# Substitutions in a helical minibinder against a DUF1440 protein

Target, a DUF1440 domain-containing protein from Bacteroidota: MAASASDDFAHALISGLSGSVVLTLVHQAARQATPDAPRMDILGMRGLRKILSAADAPQPDHKTAYNITMAGDLLVNGLYYSLVGTGSDAWLRGAALGVAAGVGGVLLPGPMGLGNGPSNRTPQTQLMTVAWYTLGGLAAAGMSRLWSRLGKQ

Starting binder, 66 residues: SELKKKLELEDIEDEYELEADFHKSGFESFKKKNPGYSEEDLEKYKKGLEEIKEKYEKKLKEVEAR

A model of the two together, with the target as the first chain:
């Protein structure tokens, strides 16, 4: 039975969200294991602060900001990783999306005025940043391919 | 190791700056909505900022003691 457009949308979205969950879990686990681990949550909260200031919106307290940032990161990364799609090229897309996001996470915070320390403290921090995002992209791709295989039965 | 301690201190510094920045920005937003804010409101803000400072000074001392 051929998949409908709405089935394809759900397939891609669930795959992207799976990748985002894996990224988040790996990021949090690494924080517990080593001080070299990237702190993308710090960069996210700095970004939230800049966005709210630019919109002339009220600033939340720190705890609320953290919760908004974590939820927003999960959703935004999930939507981003949904670009792995539903086709046979999901592995290539997942690797490319993950590497691009990881490299962006190393290079963009400085020019964006967020400070680059949280993703750049050591060479190992830079490597972990790229690696964690790449793992997320590959997890999204893996879910996409698993879903396709199960659906073809 | 000395590198591990340095990285932990950098983390504490970044977290302090972030929390303090949200607190300061929150008060600035409060002032926009409440232009007639009271001396009590200002004192609450100052107390909150001091509590943040004390929290992160404690964390810093804990790392230095190791």

The target site combined helical residues, including I42, M45, R46, R49, H62, A65 and R121, with loop residues, including P35, D36, R39, P58 to D61 and T122. The binder laid its first helix across this arginine-rich surface. Its L7 sat by target P35, its acidic D11, D14 and E15 paired with arginines, and its L18 and F22 rested near target I42 and H62, respectively.

All structures and changes in binding were computed, not measured. Each mutant was compared with its parent, the best design up to that point.

## Mutant 1: D11R and D14S

The predicted effect of D11R with D14S on affinity was strongly detrimental. Binder D11 had formed salt bridges with target R39 and R121, and D14 with R46 and R121. The mutant could not be placed reliably on the target. Removing two negative charges and adding a positive one beside these arginines probably caused repulsion, though neither substitution was isolated.

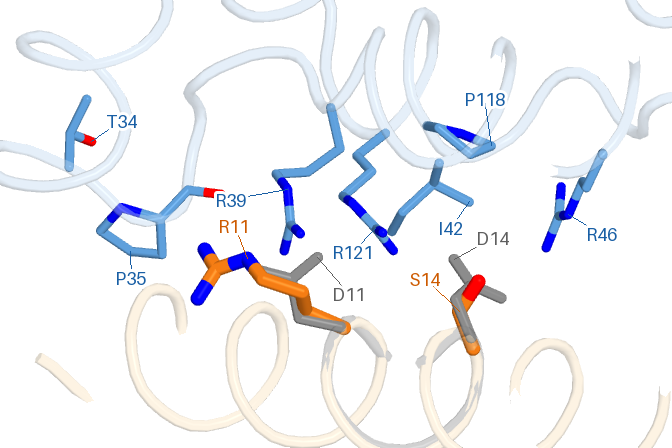
D11R and D14S overlaid on the parent's pose near target R39, R46 and R121, with old side chains gray, new ones orange and target residues blue. Dashes in these pictures mark polar contacts in a single prediction; the text follows the consensus of the predictions, so the two can differ.

## Mutant 2: L7H

Here L7H lowered predicted binding. Leucine had nestled against target P35, D36, R121 and T122, whereas histidine reached only R121. The binder also lost D11's salt bridge to target R39 and D21's backbone hydrogen bond with target R49. A flat, polar ring seemed to fit these loops less well than a branched aliphatic group.

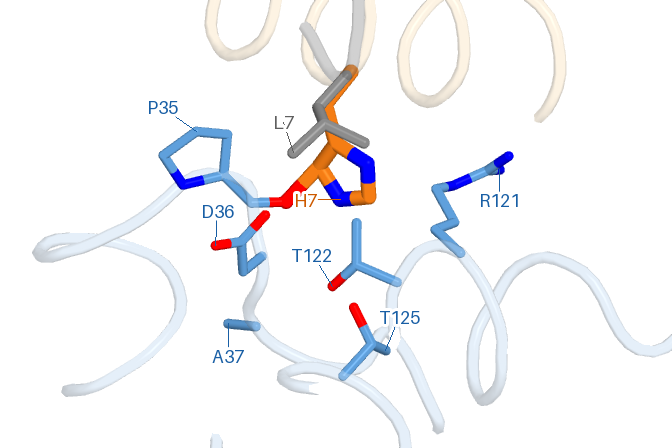
L7H beside target P35, D36, R121 and T122.

## Mutant 3: E15D

The modelled affinity with E15D trailed the parent's. Aspartate kept the salt bridge to target R39, while binder L18 lost contact with target R46. The shorter acid may have paired at a less comfortable distance, but the contacts offered no clear explanation.

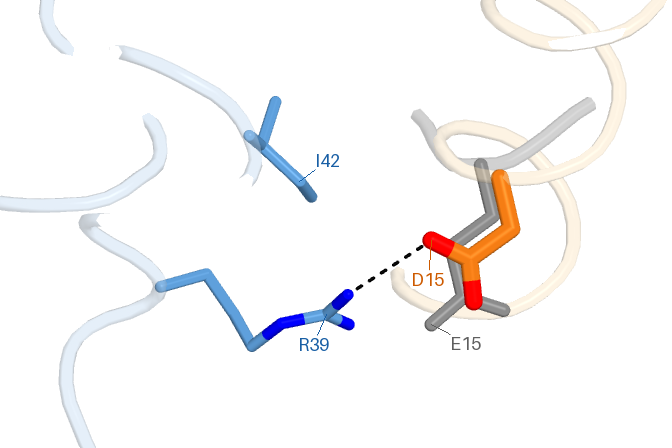
E15D with target R39 and I42.

## Mutant 4: L7Y

L7Y left a binder predicted to be weaker. Tyrosine retained target R121 and T122 but gave up P35 and D36, and binder D21 lost its hydrogen bond with target R49. Like histidine, this ring apparently could not follow the P35 loop as leucine did.

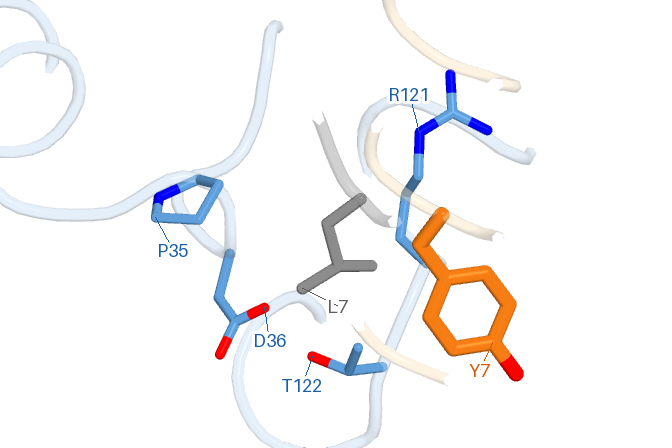
L7Y among target P35, D36, R121 and T122.

## Mutant 5: D11N

The computed effect of D11N on affinity was highly beneficial. In place of salt bridges to target R39 and R121, asparagine hydrogen-bonded to the P35 backbone and to R121, and also lay against R121. Binder E10 gained contact with that arginine, while L18 lost target R46.

Unlike a charged aspartate, an amide can donate a hydrogen bond to a backbone carbonyl, and it costs less to strip of water. Either could have outweighed the lost charge. D11N was carried forward into the new parent.

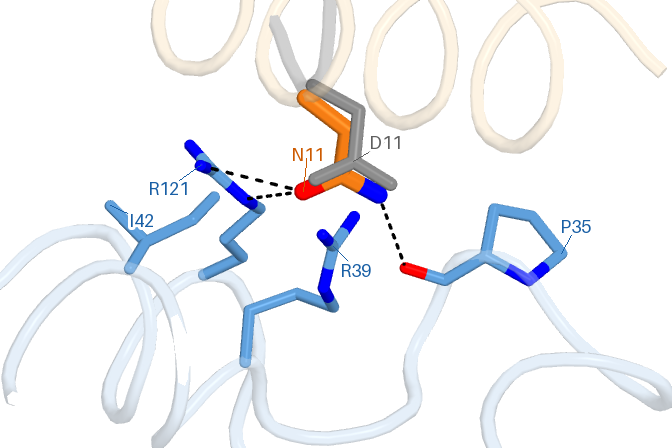
D11N near target P35, R39 and R121.

## Mutant 6: L7Q and L18M

Together, L7Q and L18M sharply lowered predicted binding. Glutamine kept leucine's contacts except target D36, while methionine held target M45 but exchanged I42 for R46. Binder N11 no longer lay against target R121, nor D14 against I42. Both leucines may have fitted more snugly than their flexible replacements, but the cost could not be divided between them.

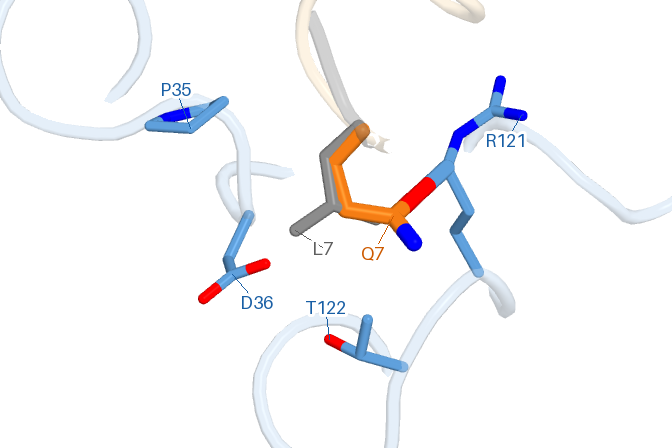
L7Q with target P35, D36, R121 and T122.

## Mutant 7: L18F and E19D

The affinity expected from L18F with E19D fell far below the parent's. Binder L18 had rested on target I42 and M45, and E19 on H62, but the mutant had no dependable binding pose. Crowding by phenylalanine and the shorter reach of aspartate were both possible causes.

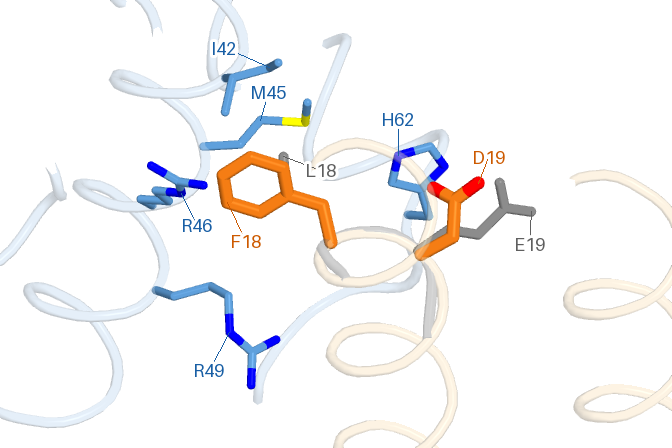
L18F and E19D overlaid on the parent's pose near target I42, M45 and H62.

## Mutant 8: D14E and E15P

D14E with E15P made the binder much weaker in the prediction. E14 kept the salt bridge to target R121 but lost R46 and I42. P15 touched target I42 but could not pair with R39, and binder L7 and N11 each lost a contact. Proline lacks a backbone NH and may also have distorted the helix, although its share was not isolated.

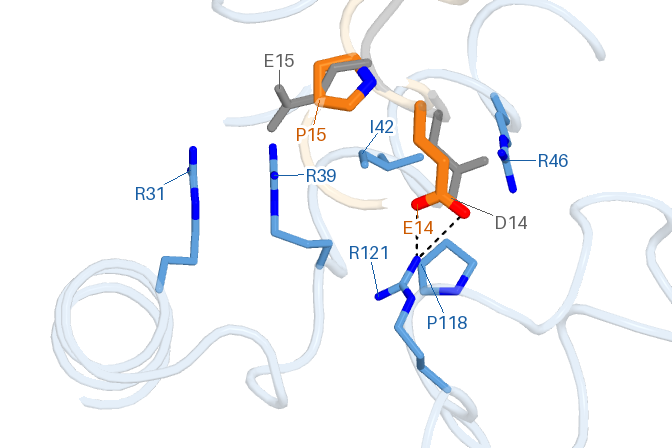
D14E and E15P near target R39, I42, R46 and R121.

## Mutant 9: E19N

The predicted effect of E19N on affinity was detrimental. Both side chains lay against target H62, so the contacts did not explain the drop. Glutamate's length or its charge may have mattered.

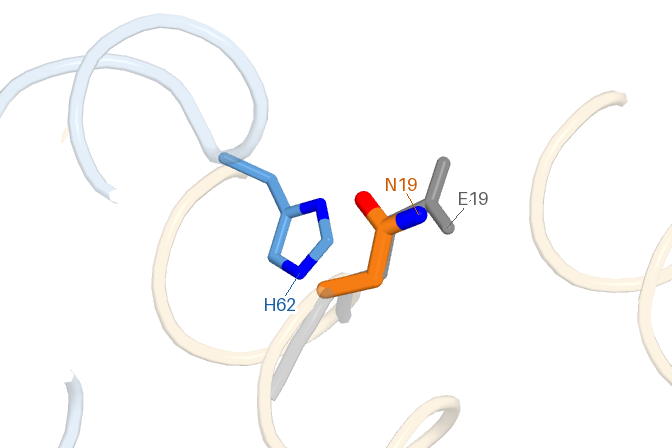
E19N beside target H62.

## Mutant 10: D14L

Here D14L reduced computed binding. Leucine preserved contact with target I42 but gave up the salt bridges to R46 and R121, and binder N11 no longer rested against R121. A distant salt bridge between binder K32 and target D56 did not compensate. This suggested that position 14 benefited from an acid able to reach both arginines.

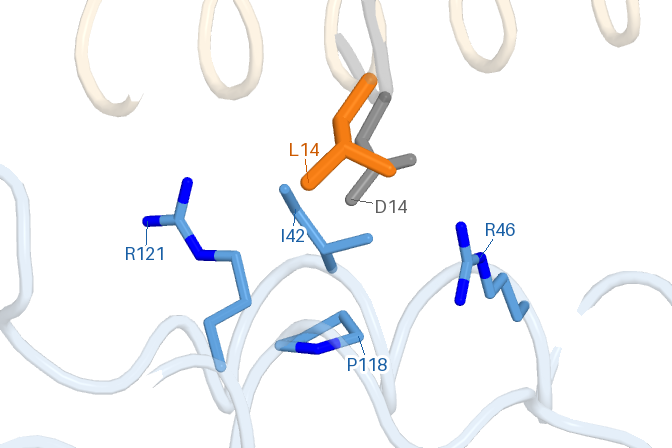
D14L with target I42, R46 and R121.

## Mutant 11: E19K and F22M

With E19K and F22M, modelled affinity trailed the parent's by a wide margin. Lysine still touched target H62. Phenylalanine had covered target M45, R49, P60, D61, H62 and A65, but methionine kept only R49, H62 and A65. Binder L18 also swapped target I42 for H62. The lost ring surface, the charge reversal or both could have been responsible.

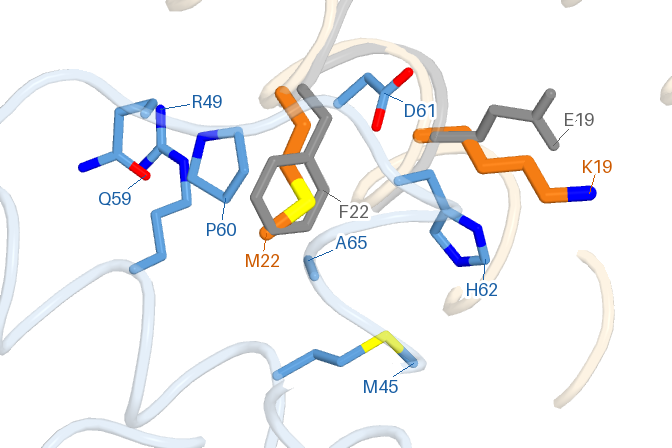
F22M and E19K near target R49, P60, H62 and A65.

## Mutant 12: N11Q and L18F

N11Q with L18F left a far weaker predicted binder. No reliable pose emerged, leaving the parent's contacts from N11 to target P35 and R121, and from L18 to I42 and M45, unsupported. Both mutants containing L18F behaved this way, which cast suspicion on the ring, but each carried a second substitution.

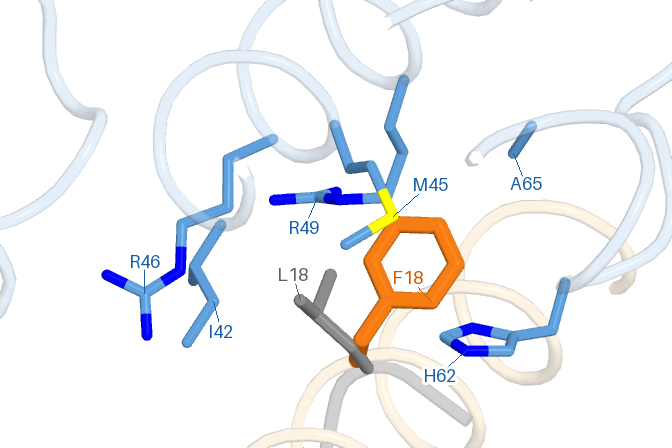
L18F near target I42, M45 and R46.

## Mutant 13: G26L and S29N

The expected effect of G26L with S29N on affinity was beneficial. Binder G26 had made no consistent contact, and S29 had only grazed target P58 and Q59. Leucine now rested against target D61, and asparagine hydrogen-bonded to the Q59 backbone.

The pair extended the interface along this loop, and replacing glycine may also have steadied the helix. Neither could be credited alone. Both joined D11N in the new parent.

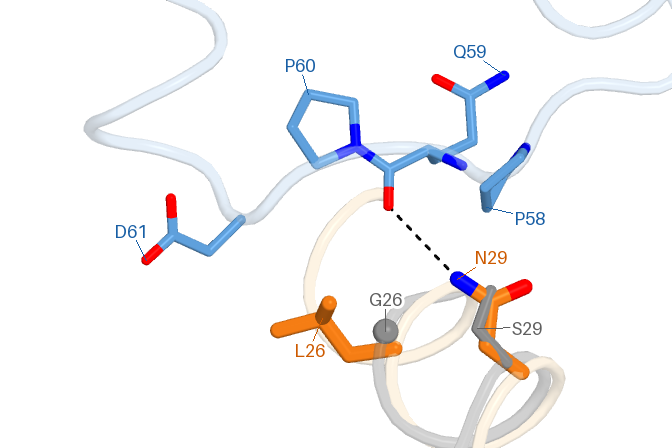
S29N and G26L along target P58, Q59, P60 and D61.

## Mutant 14: L18Q and L26K

Here L18Q and L26K greatly lowered predicted binding. Glutamine kept target M45 but lost I42, while lysine left D61 and only brushed Q59. Binder S25 lost its hydrogen bond to target R49, and N11 and F22 each lost a contact. Replacing two hydrophobic side chains with polar ones probably loosened the fit.

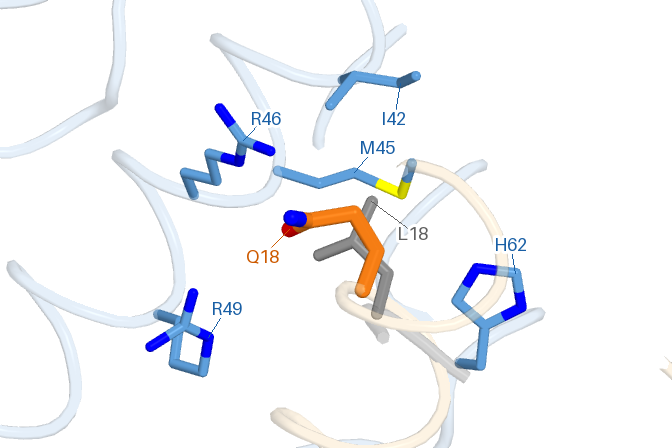
L18Q beside target I42 and M45.

## Mutant 15: E10T and S25A

The affinity computed for E10T with S25A was far below the parent's. Threonine still touched target R121 but lacked E10's salt bridge to it. Alanine stayed against target Q59 but could not hydrogen-bond to R49. Other packing shifted in both directions. The two lost arginine interactions were a plausible joint cause.

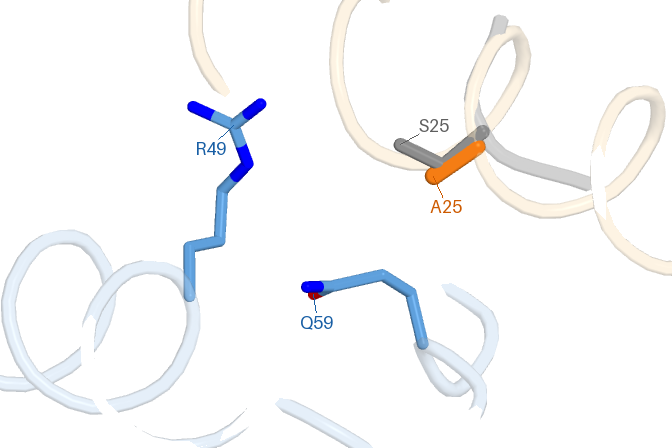
S25A with target R49 and Q59.

## Mutant 16: F22Y

F22Y left the binder weaker in the model. Tyrosine kept most of phenylalanine's contacts, traded target D61 for M45, and added hydrogen bonds to the M45 and R49 backbone. Binder D21 and K32 also gained contacts. These gains did not explain the result; burying the hydroxyl may have cost more than its bonds returned.

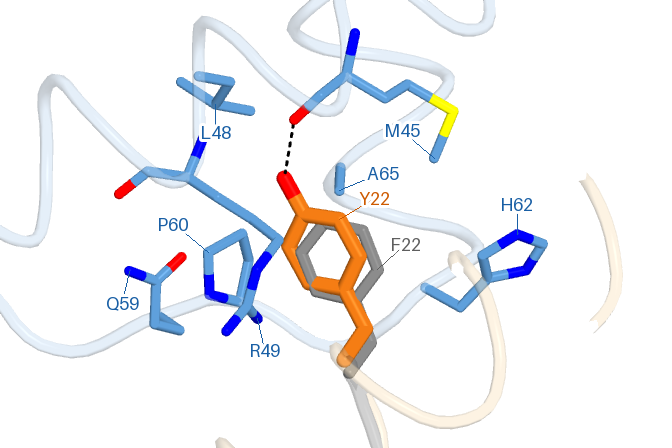
F22Y among target M45, R49, P60, H62 and A65.

## Mutant 17: N11T

Essentially no effect on affinity was predicted for N11T. Threonine kept the hydrogen bond to target R121 but not the one to the P35 backbone, and neither it nor binder E10 still lay against R121. The P35 bond therefore seemed dispensable, and a small, neutral partner for R121 sufficient. The parent retained N11.

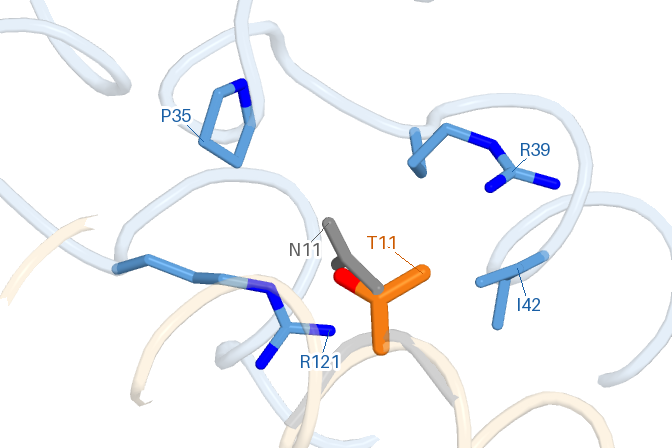
N11T near target P35 and R121.

## Mutant 18: N11Y

Here N11Y cut modelled binding sharply. Tyrosine lay against target R39 and lost the hydrogen bonds to both P35 and R121. It was probably too large for the space that asparagine and threonine had occupied.

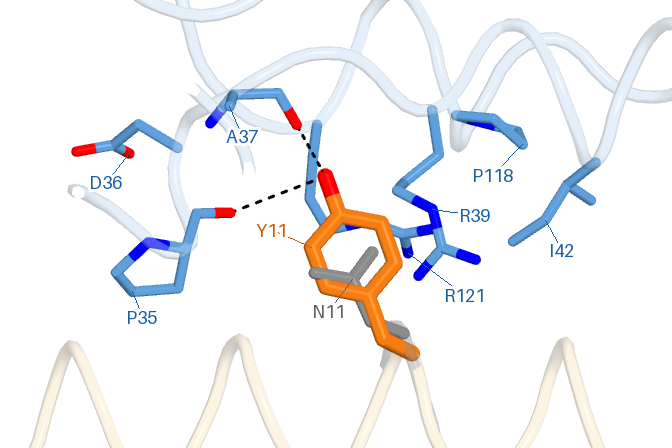
N11Y with target P35, R39 and R121.

## Mutant 19: D14R and L18N

Predicted affinity with D14R and L18N fell far short of the parent's, and the binding pose was uncertain. The pair put a positive charge where binder D14 had bridged target R46 and R121, and a small amide where L18 had covered I42 and M45. Either could have disrupted the interface.

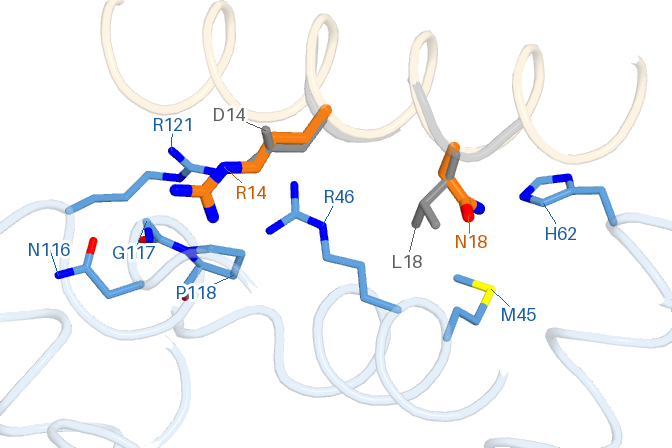
D14R and L18N overlaid on the parent's pose near target M45, R46 and R121.

## What the predictions favored

The best design was mutant 13, carrying D11N, G26L and S29N. It had a confidently modelled interface and was predicted to bind far better than the starting binder.

Final sequence: SELKKKLELENIEDEYELEADFHKSLFENFKKKNPGYSEEDLEKYKKGLEEIKEKYEKKLKEVEAR

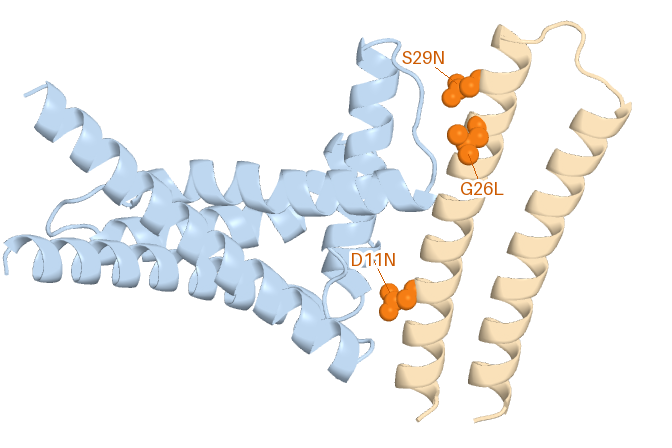
The final complex, with the target pale blue, the binder pale orange and the side chains changed from the start as orange spheres.

The predictions favored a helix that interleaved hydrophobic side chains with polar partners for the target's arginines. Binder L7 suited the P35 loop, and F22 the patch around P60, H62 and A65. Leucine also appeared to suit position 18, over target I42 and M45, though it was never changed alone.

Aspartate was preferred at binder position 14, between target R46 and R121, and glutamate at 15 and 19, by R39 and H62. Position 11 instead favored a small, neutral hydrogen-bonding residue, asparagine or threonine, despite the nearby positive charge. With evidence only from paired substitutions, the predictions also supported E10 and S25 as partners for target R121 and R49, and L26 with N29 along the Q59 loop.

They argued against rings at binder positions 7 and 11, a hydroxyl on the ring at 22, and shorter side chains at 15 and 19. Mutants introducing positive charge or a helix proline also fared poorly, always alongside another substitution. Extra hydrogen bonds or salt bridges did not by themselves ensure better predicted binding.